# Substitutions in a nanobody against a bacterial pleckstrin homology domain protein

The target was a bacterial pleckstrin homology domain-containing protein from Actinomycetes, or possibly one domain of it.

Target sequence: MSEFALRYETWFRLPAVLLGMGPGVSGVTVGAAGVTVRMGWVFRAEIPLSSITSAGSDGGRVGGWGVHGFGGRWLVNGSSRGLVRLRIEPDARAAVLLVPVRLRELRISVEQPQALLAALGRPA

Starting nanobody (VHH) sequence: QLQLVESGGGLVQAGGSLRLSCTASGSTLMMGWFRQGPGKEREFVAVIFTGSGNTYYVDSVKGRFTISRDNAKNTLYLQMNSLKSEDTAVYYCAAVYAGLGVSFYWGKGTRVTVSS

Predicted starting complex, target first:
């Protein structure tokens, strides 16, 4: 079981903590059963390893910070840097503000994106 | 669709005062002010929770800056007193919205220049 911290901009850390979305209650866990992604109380996903059809570094722009998305595509980030994109088929189960949602694509900001990719069996 | 419109920036001499305003569309959980000085990263200045009215400030502005909100006008204010040259920055209004997700956004900013 490997744990990976989400990446946060310095200016975003205090707002994230105040919202219950801070580094101390967030992270990515890679284990035998799959990948668990949490951003505080706001986001949780359980992704079977077999469902991850692609994983890689993500150089795309972000339109905001925190948790937002629609149509099965979700961005979970405290930073515009360190982004990893996962494509997921079939859709995984996730919850946003405790509301079940489908997850087919996840973009996440992590402190060590290459280490996460390696843990998923995907060299950079 | 989030819209944040800042105003009130300008040139002011050290020791002076300035009041920034920001109007937000829609309901917010929290609003705040951030700033970015020349060649620096954006930093937290102050936040106010929309419901409780609780406020939080970075230490360097405590006692000099006051954040407040007019709920009827959905307008956020930052009263800046005893301004110092180190307060020179672009000031960004920011808001946190809850819907399907919890997202943080900021506007285009308003420039504050404090001359010595």
């Amino acid at each position: 079981m490997s744990e990976f911290a989400l990446r946060y901009e310095t200016w975003f850390r205090l707002p994230a903590v105040l919202l219950g979305m801070g580094p101390g209650v967030s992270g990515v866990t890679v284990g035998a059963a799959g990948v668990t992604v949490r951003m505080g109380w706001v986001f949780r996903a359980e992704i079977p390893l077999s469902s991850i059809t692609s994983a890689g570094s993500d150089g795309g722009r972000v339109g905001g910070w925190g948790v937002h998305g629609f149509g099965g595509r979700w961005l979970v980030n405290g930073s515009s840097r360190g982004l990893v994109r996962l494509r997921i088929e079939p859709d995984a189960r996730a919850a946003v503000l405790l509301v079940p949602v489908r997850l087919r694509e996840l973009r996440i900001s992590v402190e060590q994106p290459q280490a996460l990719l390696a843990a998923l069996g995907r060299p950079a | 669709q989030l819209q944040l419109v800042e105003s009130g920036g300008g040139l002011v001499q050290a020791g002076g005062s300035l009041r920034l305003s920001c109007t937000a569309s829609g309901s917010t959980l929290m609003m705040g002010w951030f700033r970015q000085g020349p060649g620096k990263e954006r930093e937290f200045v102050a936040v106010i929770f929309t419901g409780s009215g609780n406020t939080y400030y970075v230490d360097s502005v405590k006692g000099r800056f006051t954040i407040s909100r007019d709920n009827a006008k959905n307008t956020l204010y930052l009263q800046m007193n005893s301004l110092k040259s180190e307060d020179t920055a672009v000031y960004y209004c920011a808001a946190v919205y809850a819907g399907l997700g919890v997202s943080f956004y900021w506007g285009k900013g308003t420039r504050v220049t404090v001359s010595s």

Residues are numbered sequentially along each chain, not by an antibody scheme. All structures and binding outcomes described here were computed, and none was measured.

The site on the target had two parts. One was a hydrophobic helical surface formed by Trp11, Phe12, Leu14, Pro15, Leu18 and Leu19. The other was a loop and strand running from Gly63 to Gly69, with backbone groups available for hydrogen bonding. The nanobody covered the helix largely with nonpolar side chains and laid its third hypervariable loop, CDR3, along the strand.

Each mutant was compared with its parent, the best design up to that point. All substitutions were in the nanobody.

## Mutant 1

With methionine in place of Phe104, predicted binding was much stronger. Both residues touched target Phe12 and formed a backbone hydrogen bond with Trp65, but methionine lay against target Pro15 instead of Trp11 and Trp65. Binder Ser103 gained a hydrogen bond to the Trp65 backbone, and Tyr105 reached target Gly63 and Gly64. The flexible side chain may have let CDR3 settle more closely. This mutant became the parent.

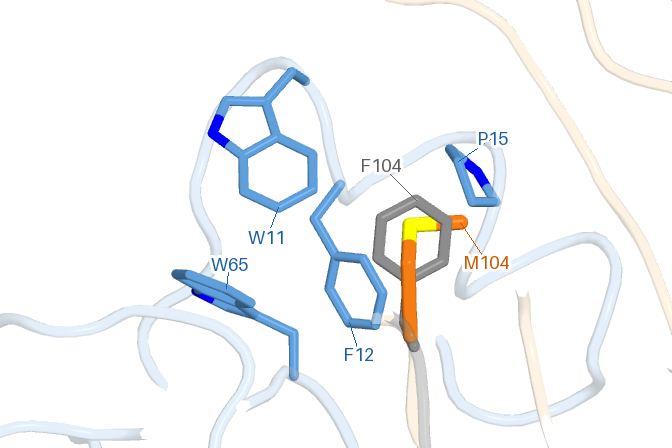
Methionine (orange) in place of Phe104 (gray), with target Trp11, Phe12, Pro15 and Trp65 (blue). Dashes in these pictures mark polar contacts in a single prediction; only those that persist from model to model count as bonds in the text.

## Mutant 2

Isoleucine in place of Leu100, with asparagine in place of Gly101, ranked far lower. Leu100 had only grazed the target strand and Trp74, and Gly101 had brushed target Val67, Val96 and Leu97. The mutant could not be placed reliably on the target, and the effects of its substitutions could not be separated.

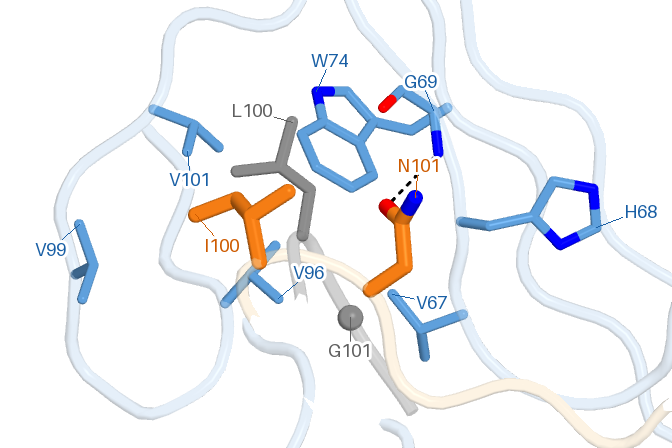
Isoleucine in place of Leu100 and asparagine in place of Gly101, near target Val67, His68, Gly69 and Trp74.

## Mutant 3

Methionine in place of Val47, with tyrosine in place of Gly101, was strongly disfavored by the calculation. Val47 had made only glancing contact with target Leu18, as had Gly101 with target Val67, Val96 and Leu97. A bulky ring may not have fitted where glycine sat, but no trustworthy complex emerged to support this.

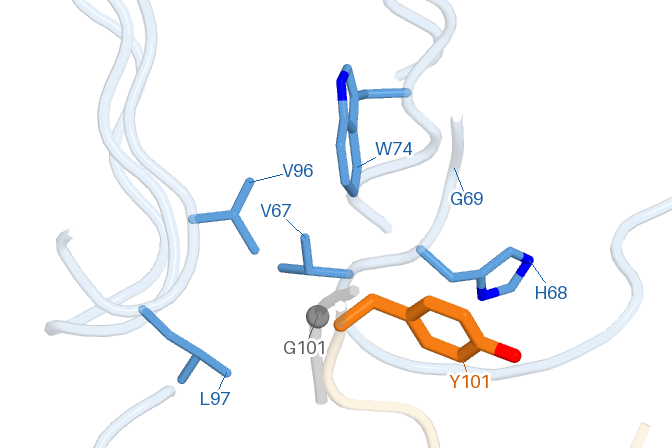
Tyrosine in place of Gly101, near target Val67, His68, Val96 and Leu97.

## Mutant 4

Isoleucine in place of Leu100, with proline in place of Val102, came out far behind in the prediction. The binding geometry was left uncertain. In the parent, Val102 had nestled among target Met21, Val42 and Leu97 and formed a backbone hydrogen bond with Val67. Proline lacks an amide hydrogen and could have disrupted this pairing, although isoleucine, also present in mutant 2, may have contributed.

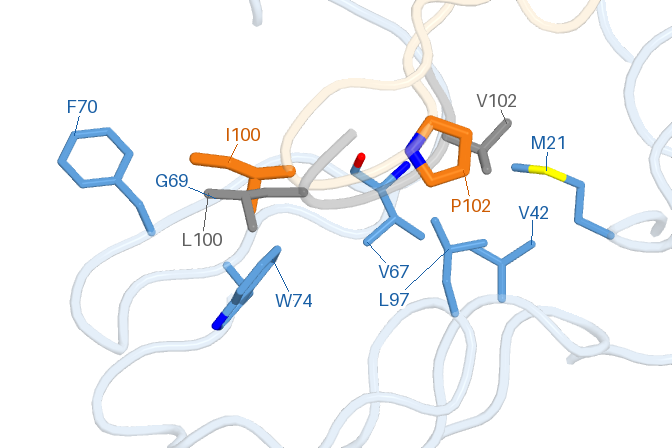
Proline in place of Val102 and isoleucine in place of Leu100, near target Met21, Val42, Val67 and Trp74.

## Mutant 5

Phenylalanine in place of Ser103 ranked higher. Serine had offered a hydrogen bond to the backbone of target Trp65, whereas the ring lay along the target from Gly63 to His68 and reached Leu75. This broad packing apparently outweighed the loss of both that bond and the contact between binder Tyr105 and target Gly64. Phe103 was carried forward.

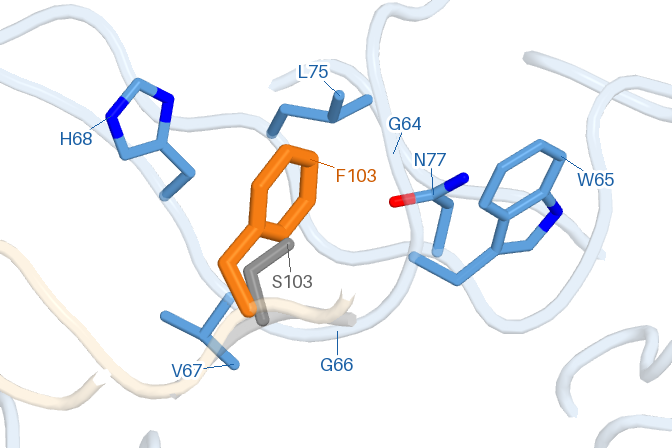
Phenylalanine in place of Ser103, with target Gly64 to His68 and Leu75.

## Mutant 6

Threonine in place of Phe103 weakened predicted binding. It touched target Gly64 and Trp65 and hydrogen-bonded to the Val67 backbone, while binder Tyr105 regained Gly64. The rest of the ring's footprint was lost, again suggesting that a small hydroxyl side chain could not make up for aromatic coverage.

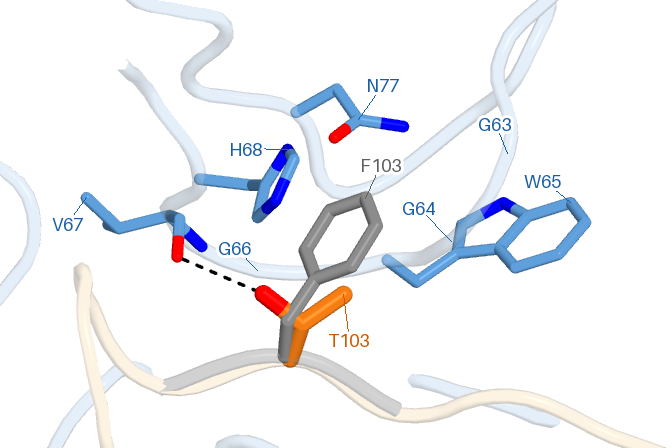
Threonine in place of Phe103, with target Gly63 to His68.

## Mutant 7

With asparagine in place of Gly101, the design ranked lower. Unlike glycine, asparagine engaged the target closely, resting on His68 and hydrogen-bonding to it and to the Gly69 backbone. However, binder Leu100 lost its own backbone bond to Gly69, and binder Val96 left target Leu19. The new bonds seemed to cost more than they returned.

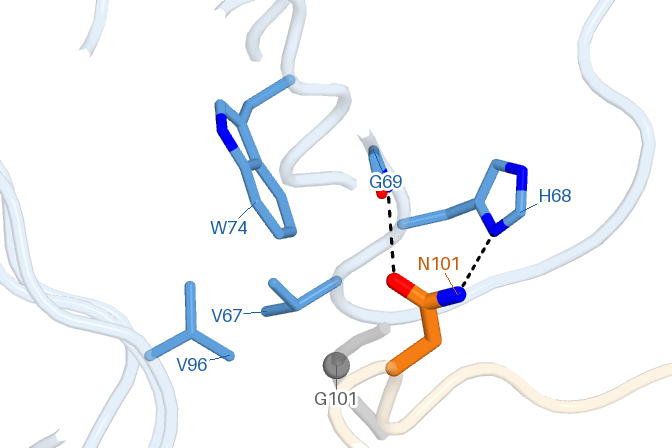
Asparagine in place of Gly101, near target Val67, His68 and Gly69.

## Mutant 8

The calculation disfavored proline in place of Tyr97. Neither residue touched the target consistently, so the effect probably arose through loop shape. Binder Leu100 gained contacts with target Trp74, Val96 and Val99 but lost its bond to Gly69. On the helix, binder Val96 and Met104 parted from target Leu19 and Pro15, respectively.

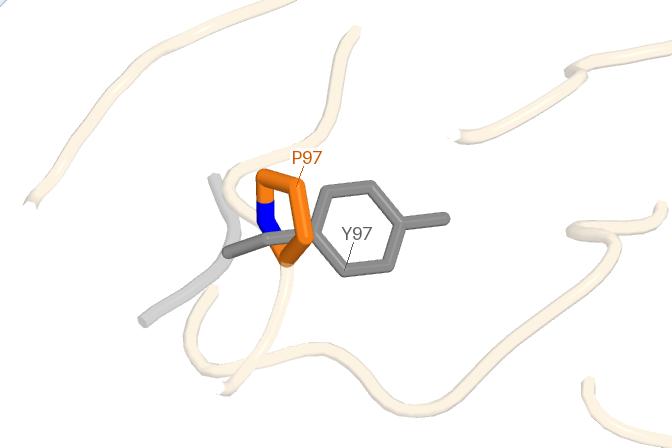
Proline in place of Tyr97, with no target residue near enough to draw.

## Mutant 9

Methionine in place of Leu100 left predicted binding about the same. Methionine leaned on target Trp74, but the backbone bond to target Gly69 disappeared, perhaps an even exchange. The parent was retained.

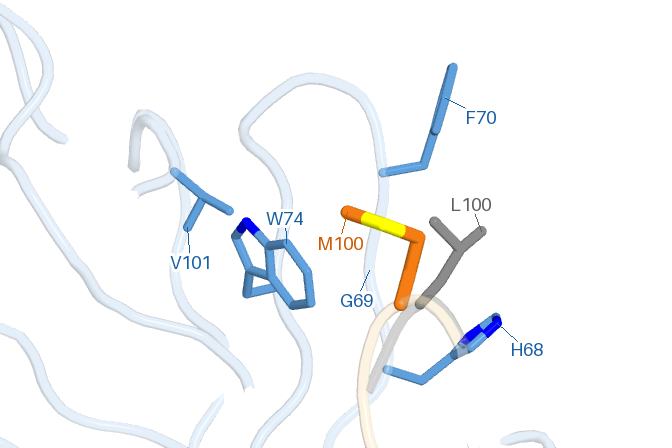
Methionine in place of Leu100, near target His68, Gly69, Phe70 and Trp74.

## Mutant 10

Isoleucine in place of Leu29, with methionine in place of Leu100, came out ahead in the prediction. Leu29 had made no lasting contact, and Ile29 only skimmed target Leu19. Met100 this time kept the backbone bond to target Gly69. Because methionine alone had been neutral, the gain pointed to Ile29, alone or in combination, though its faint contact explained little. Both substitutions entered the parent.

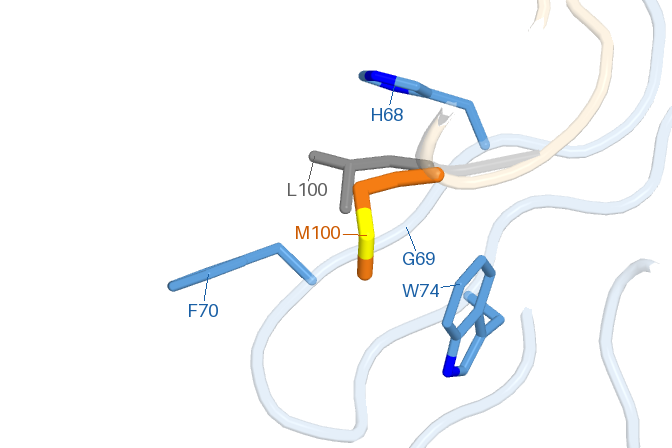
Methionine in place of Leu100, beside target His68 to Phe70 and Trp74.

## Mutant 11

With asparagine in place of Gly101 and phenylalanine in place of Met104, predicted binding was much weaker. Asparagine again bonded to target His68 and Gly69, while binder Met100 lost its backbone bond. Phe104 kept methionine's contacts and added target Leu19. Each residue had been the poorer choice in a single comparison (mutants 7 and 1), so both probably contributed.

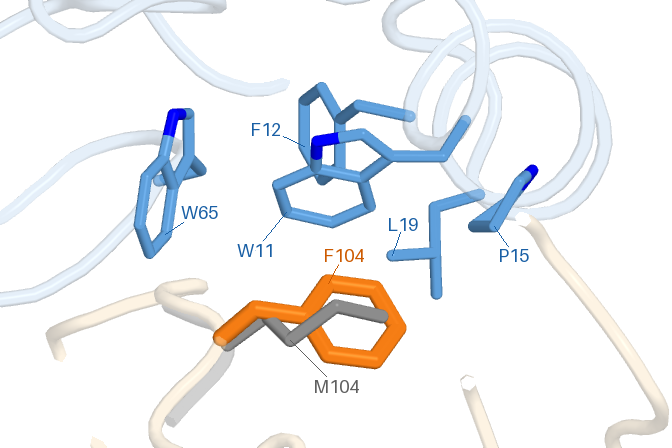
Phenylalanine in place of Met104, with target Phe12, Pro15, Leu19 and Trp65.

## Mutant 12

Threonine in place of Val96, with leucine in place of Met104, ranked lower. Threonine still touched target Leu19 but brought a hydroxyl to a nonpolar contact. Leucine exchanged target Pro15 for Trp11, and binder Met30 lost target Leu18. Either substitution could have been responsible.

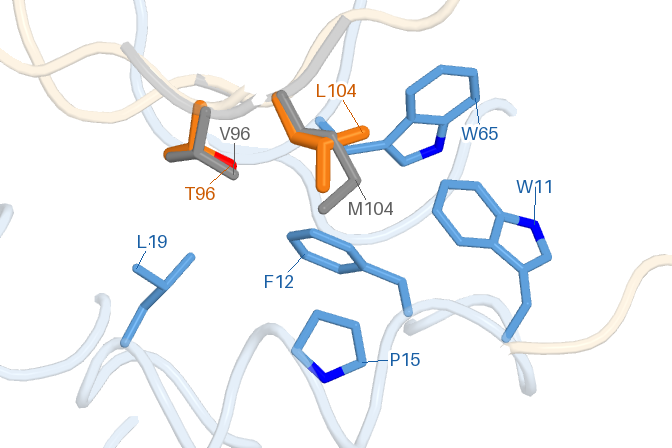
Leucine in place of Met104 and threonine in place of Val96, with target Trp11, Phe12, Pro15 and Leu19.

## Mutant 13

Tryptophan in place of Val96 ranked about level with the parent. The indole kept target Leu19 and added Phe12 and Pro15. Neighboring contacts shifted: binder Met104 moved from target Pro15 to Trp11, Met30 moved from target Leu18 to Pro15, and Met100 lost its bond to target Gly69. Gains and losses apparently canceled, and valine stayed.

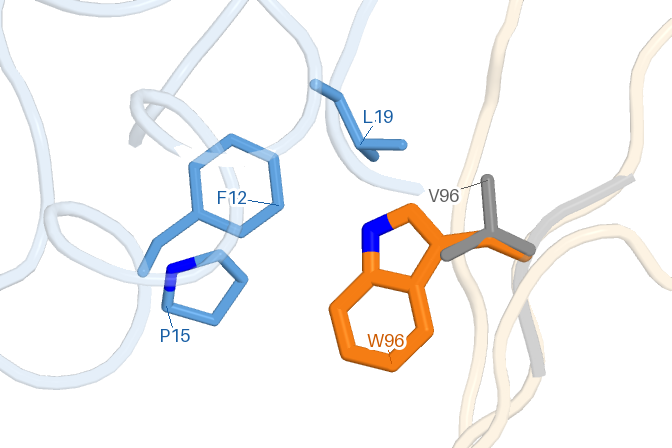
Tryptophan in place of Val96, with target Phe12, Pro15 and Leu19.

## Mutant 14

Proline in place of Tyr105 fell far behind in the prediction. Tyrosine had rested on target Gly63, which proline scarcely reached. Farther along CDR3, Met100 lost its bond to target Gly69 and Val102 lost target Leu97, suggesting that proline's constrained backbone disturbed the whole segment.

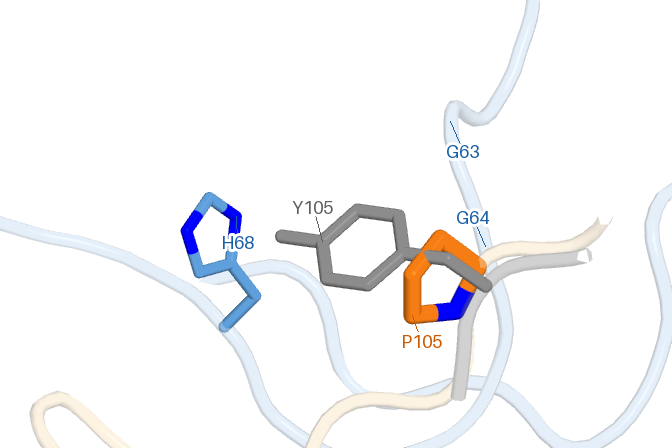
Proline in place of Tyr105, near target Gly63, Gly64 and His68.

## Mutant 15

Glutamate in place of Phe103, with isoleucine in place of Met104, ranked far lower. No dependable binding arrangement was found. The change put a charge where a ring had covered the target's loop and strand, and a branched side chain where methionine had met target Phe12 and Pro15. Either might have spoiled the fit.

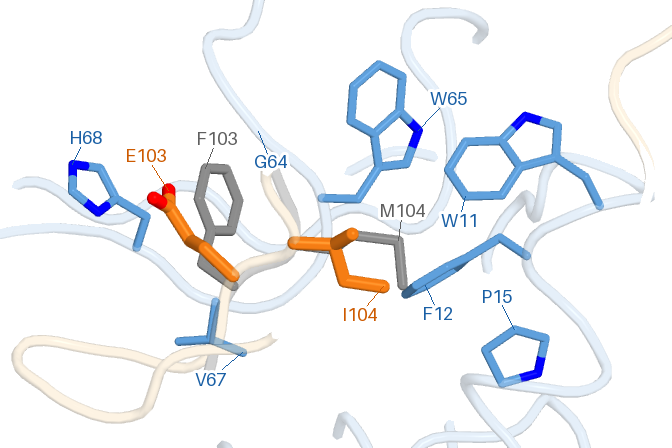
Glutamate in place of Phe103 and isoleucine in place of Met104, near target Phe12, Pro15, Trp65 and His68.

## Mutant 16

Leucine in place of Phe49, with histidine in place of Phe103, gave weaker predicted binding. Leucine retained little of Phe49's contact with target Leu18. Histidine hydrogen-bonded to the backbone of target Gly64 and Trp65 and touched His68, but no longer covered Gly63, Gly66, Val67 or Leu75. Reduced packing at either position may have outweighed new helix contacts by binder Ile29 and Met30.

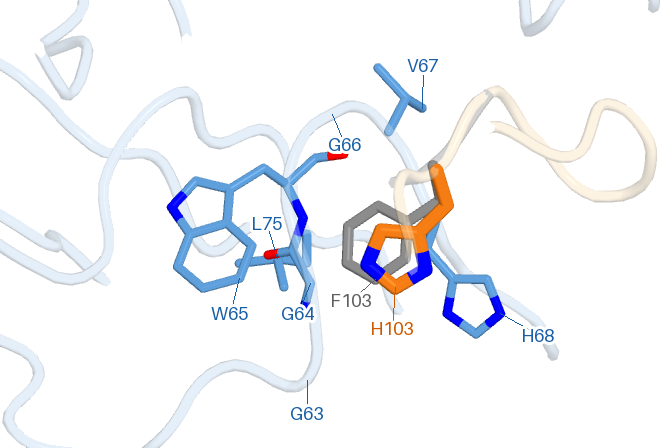
Histidine in place of Phe103, with target Gly63 to His68 and Leu75.

## Mutant 17

Leucine in place of Val96, with histidine in place of Met100, was heavily disfavored by the calculation. The original residues had contacted target Leu19 and Gly69, respectively. Tolerance of tryptophan at binder position 96 argued against size alone as the cause, but without a credible model of the complex the reason remained open.

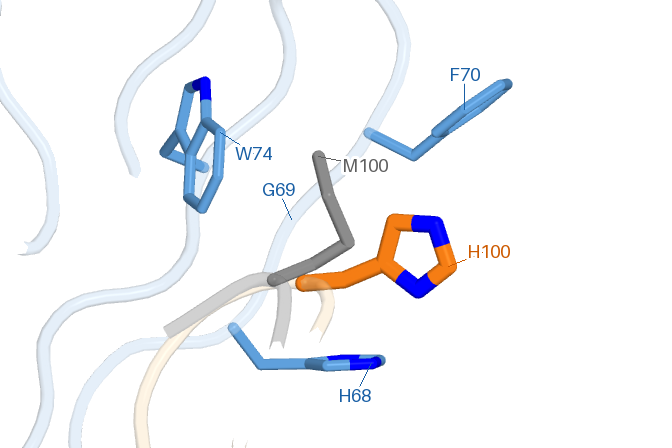
Histidine in place of Met100, near target His68, Gly69, Phe70 and Trp74.

## Mutant 18

Proline in place of Tyr97, now in the parent carrying Ile29 and Met100, again ranked lower. Neither residue held a contact of its own. As in mutant 8, binder Val96 left target Leu19 and position 100 lost its bond to target Gly69, consistent with an indirect effect on loop shape.

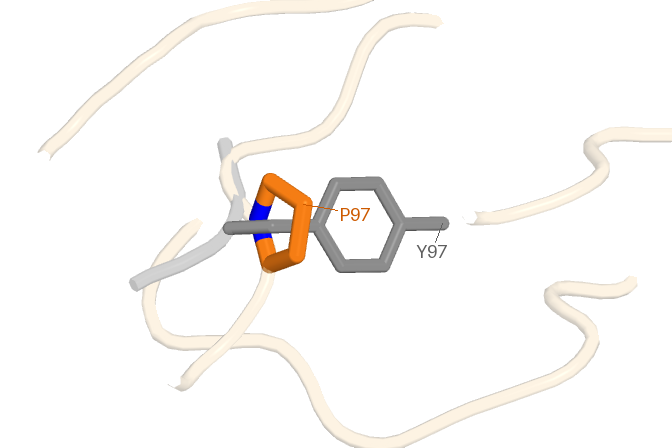
Proline in place of Tyr97, with no target residue close enough to show.

## Mutant 19

With glycine in place of Phe103, predicted binding was far weaker. The ring's broad footprint shrank to faint contact with target Trp65 and Val67. Lost packing was the simplest explanation, perhaps compounded by a more flexible backbone.

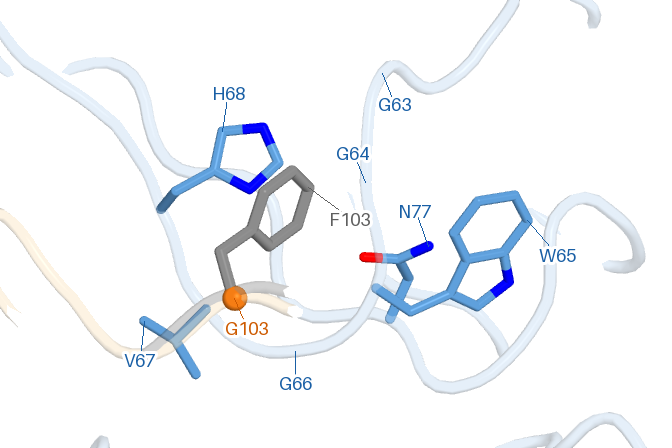
Glycine in place of Phe103, with target Gly63 to His68.

## The final design and what the target favored

The best design was mutant 10, which ranked far higher than the start and gave a confidently predicted interface. It carried isoleucine in place of Leu29, methionine in place of Leu100, phenylalanine in place of Ser103 and methionine in place of Phe104.

Final sequence: QLQLVESGGGLVQAGGSLRLSCTASGSTIMMGWFRQGPGKEREFVAVIFTGSGNTYYVDSVKGRFTISRDNAKNTLYLQMNSLKSEDTAVYYCAAVYAGMGVFMYWGKGTRVTVSS

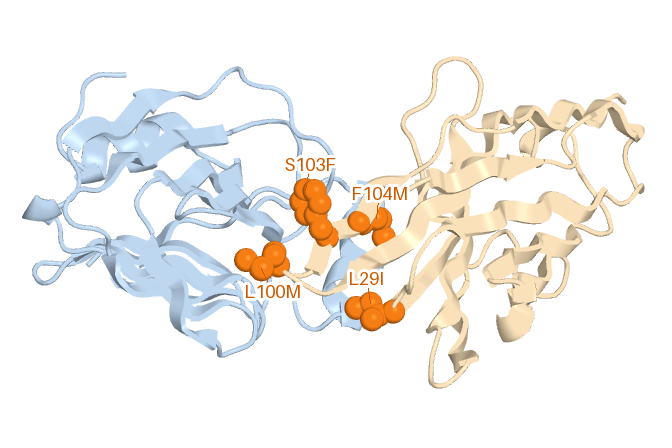
The final complex, with the target pale blue, the nanobody pale orange and side chains that differ from the start as orange spheres.

The predictions favored a largely hydrophobic cover for the target helix. Binder Phe34, Arg42, Phe44 and Trp106 surrounded target Trp11, while binder Met30, Phe49, Tyr56 and Val96 covered target Leu18 and Leu19, although most of these positions were never varied. Flexible methionine was preferred at 104, against target Phe12 and Pro15. Position 96 accepted valine or tryptophan, and Ile29 was favored alongside Met100.

Along the target's loop and strand, the predictions favored backbone hydrogen bonds from binder positions 100, 102 and 104 to target Gly69, Val67 and Trp65, with Val102 among nonpolar neighbors, glycine at 101 and a broad nonpolar ring at 103. They disfavored small or polar residues at 103, proline at 97 or 105, and asparagine at 101, whose new hydrogen bonds came at the expense of backbone pairing.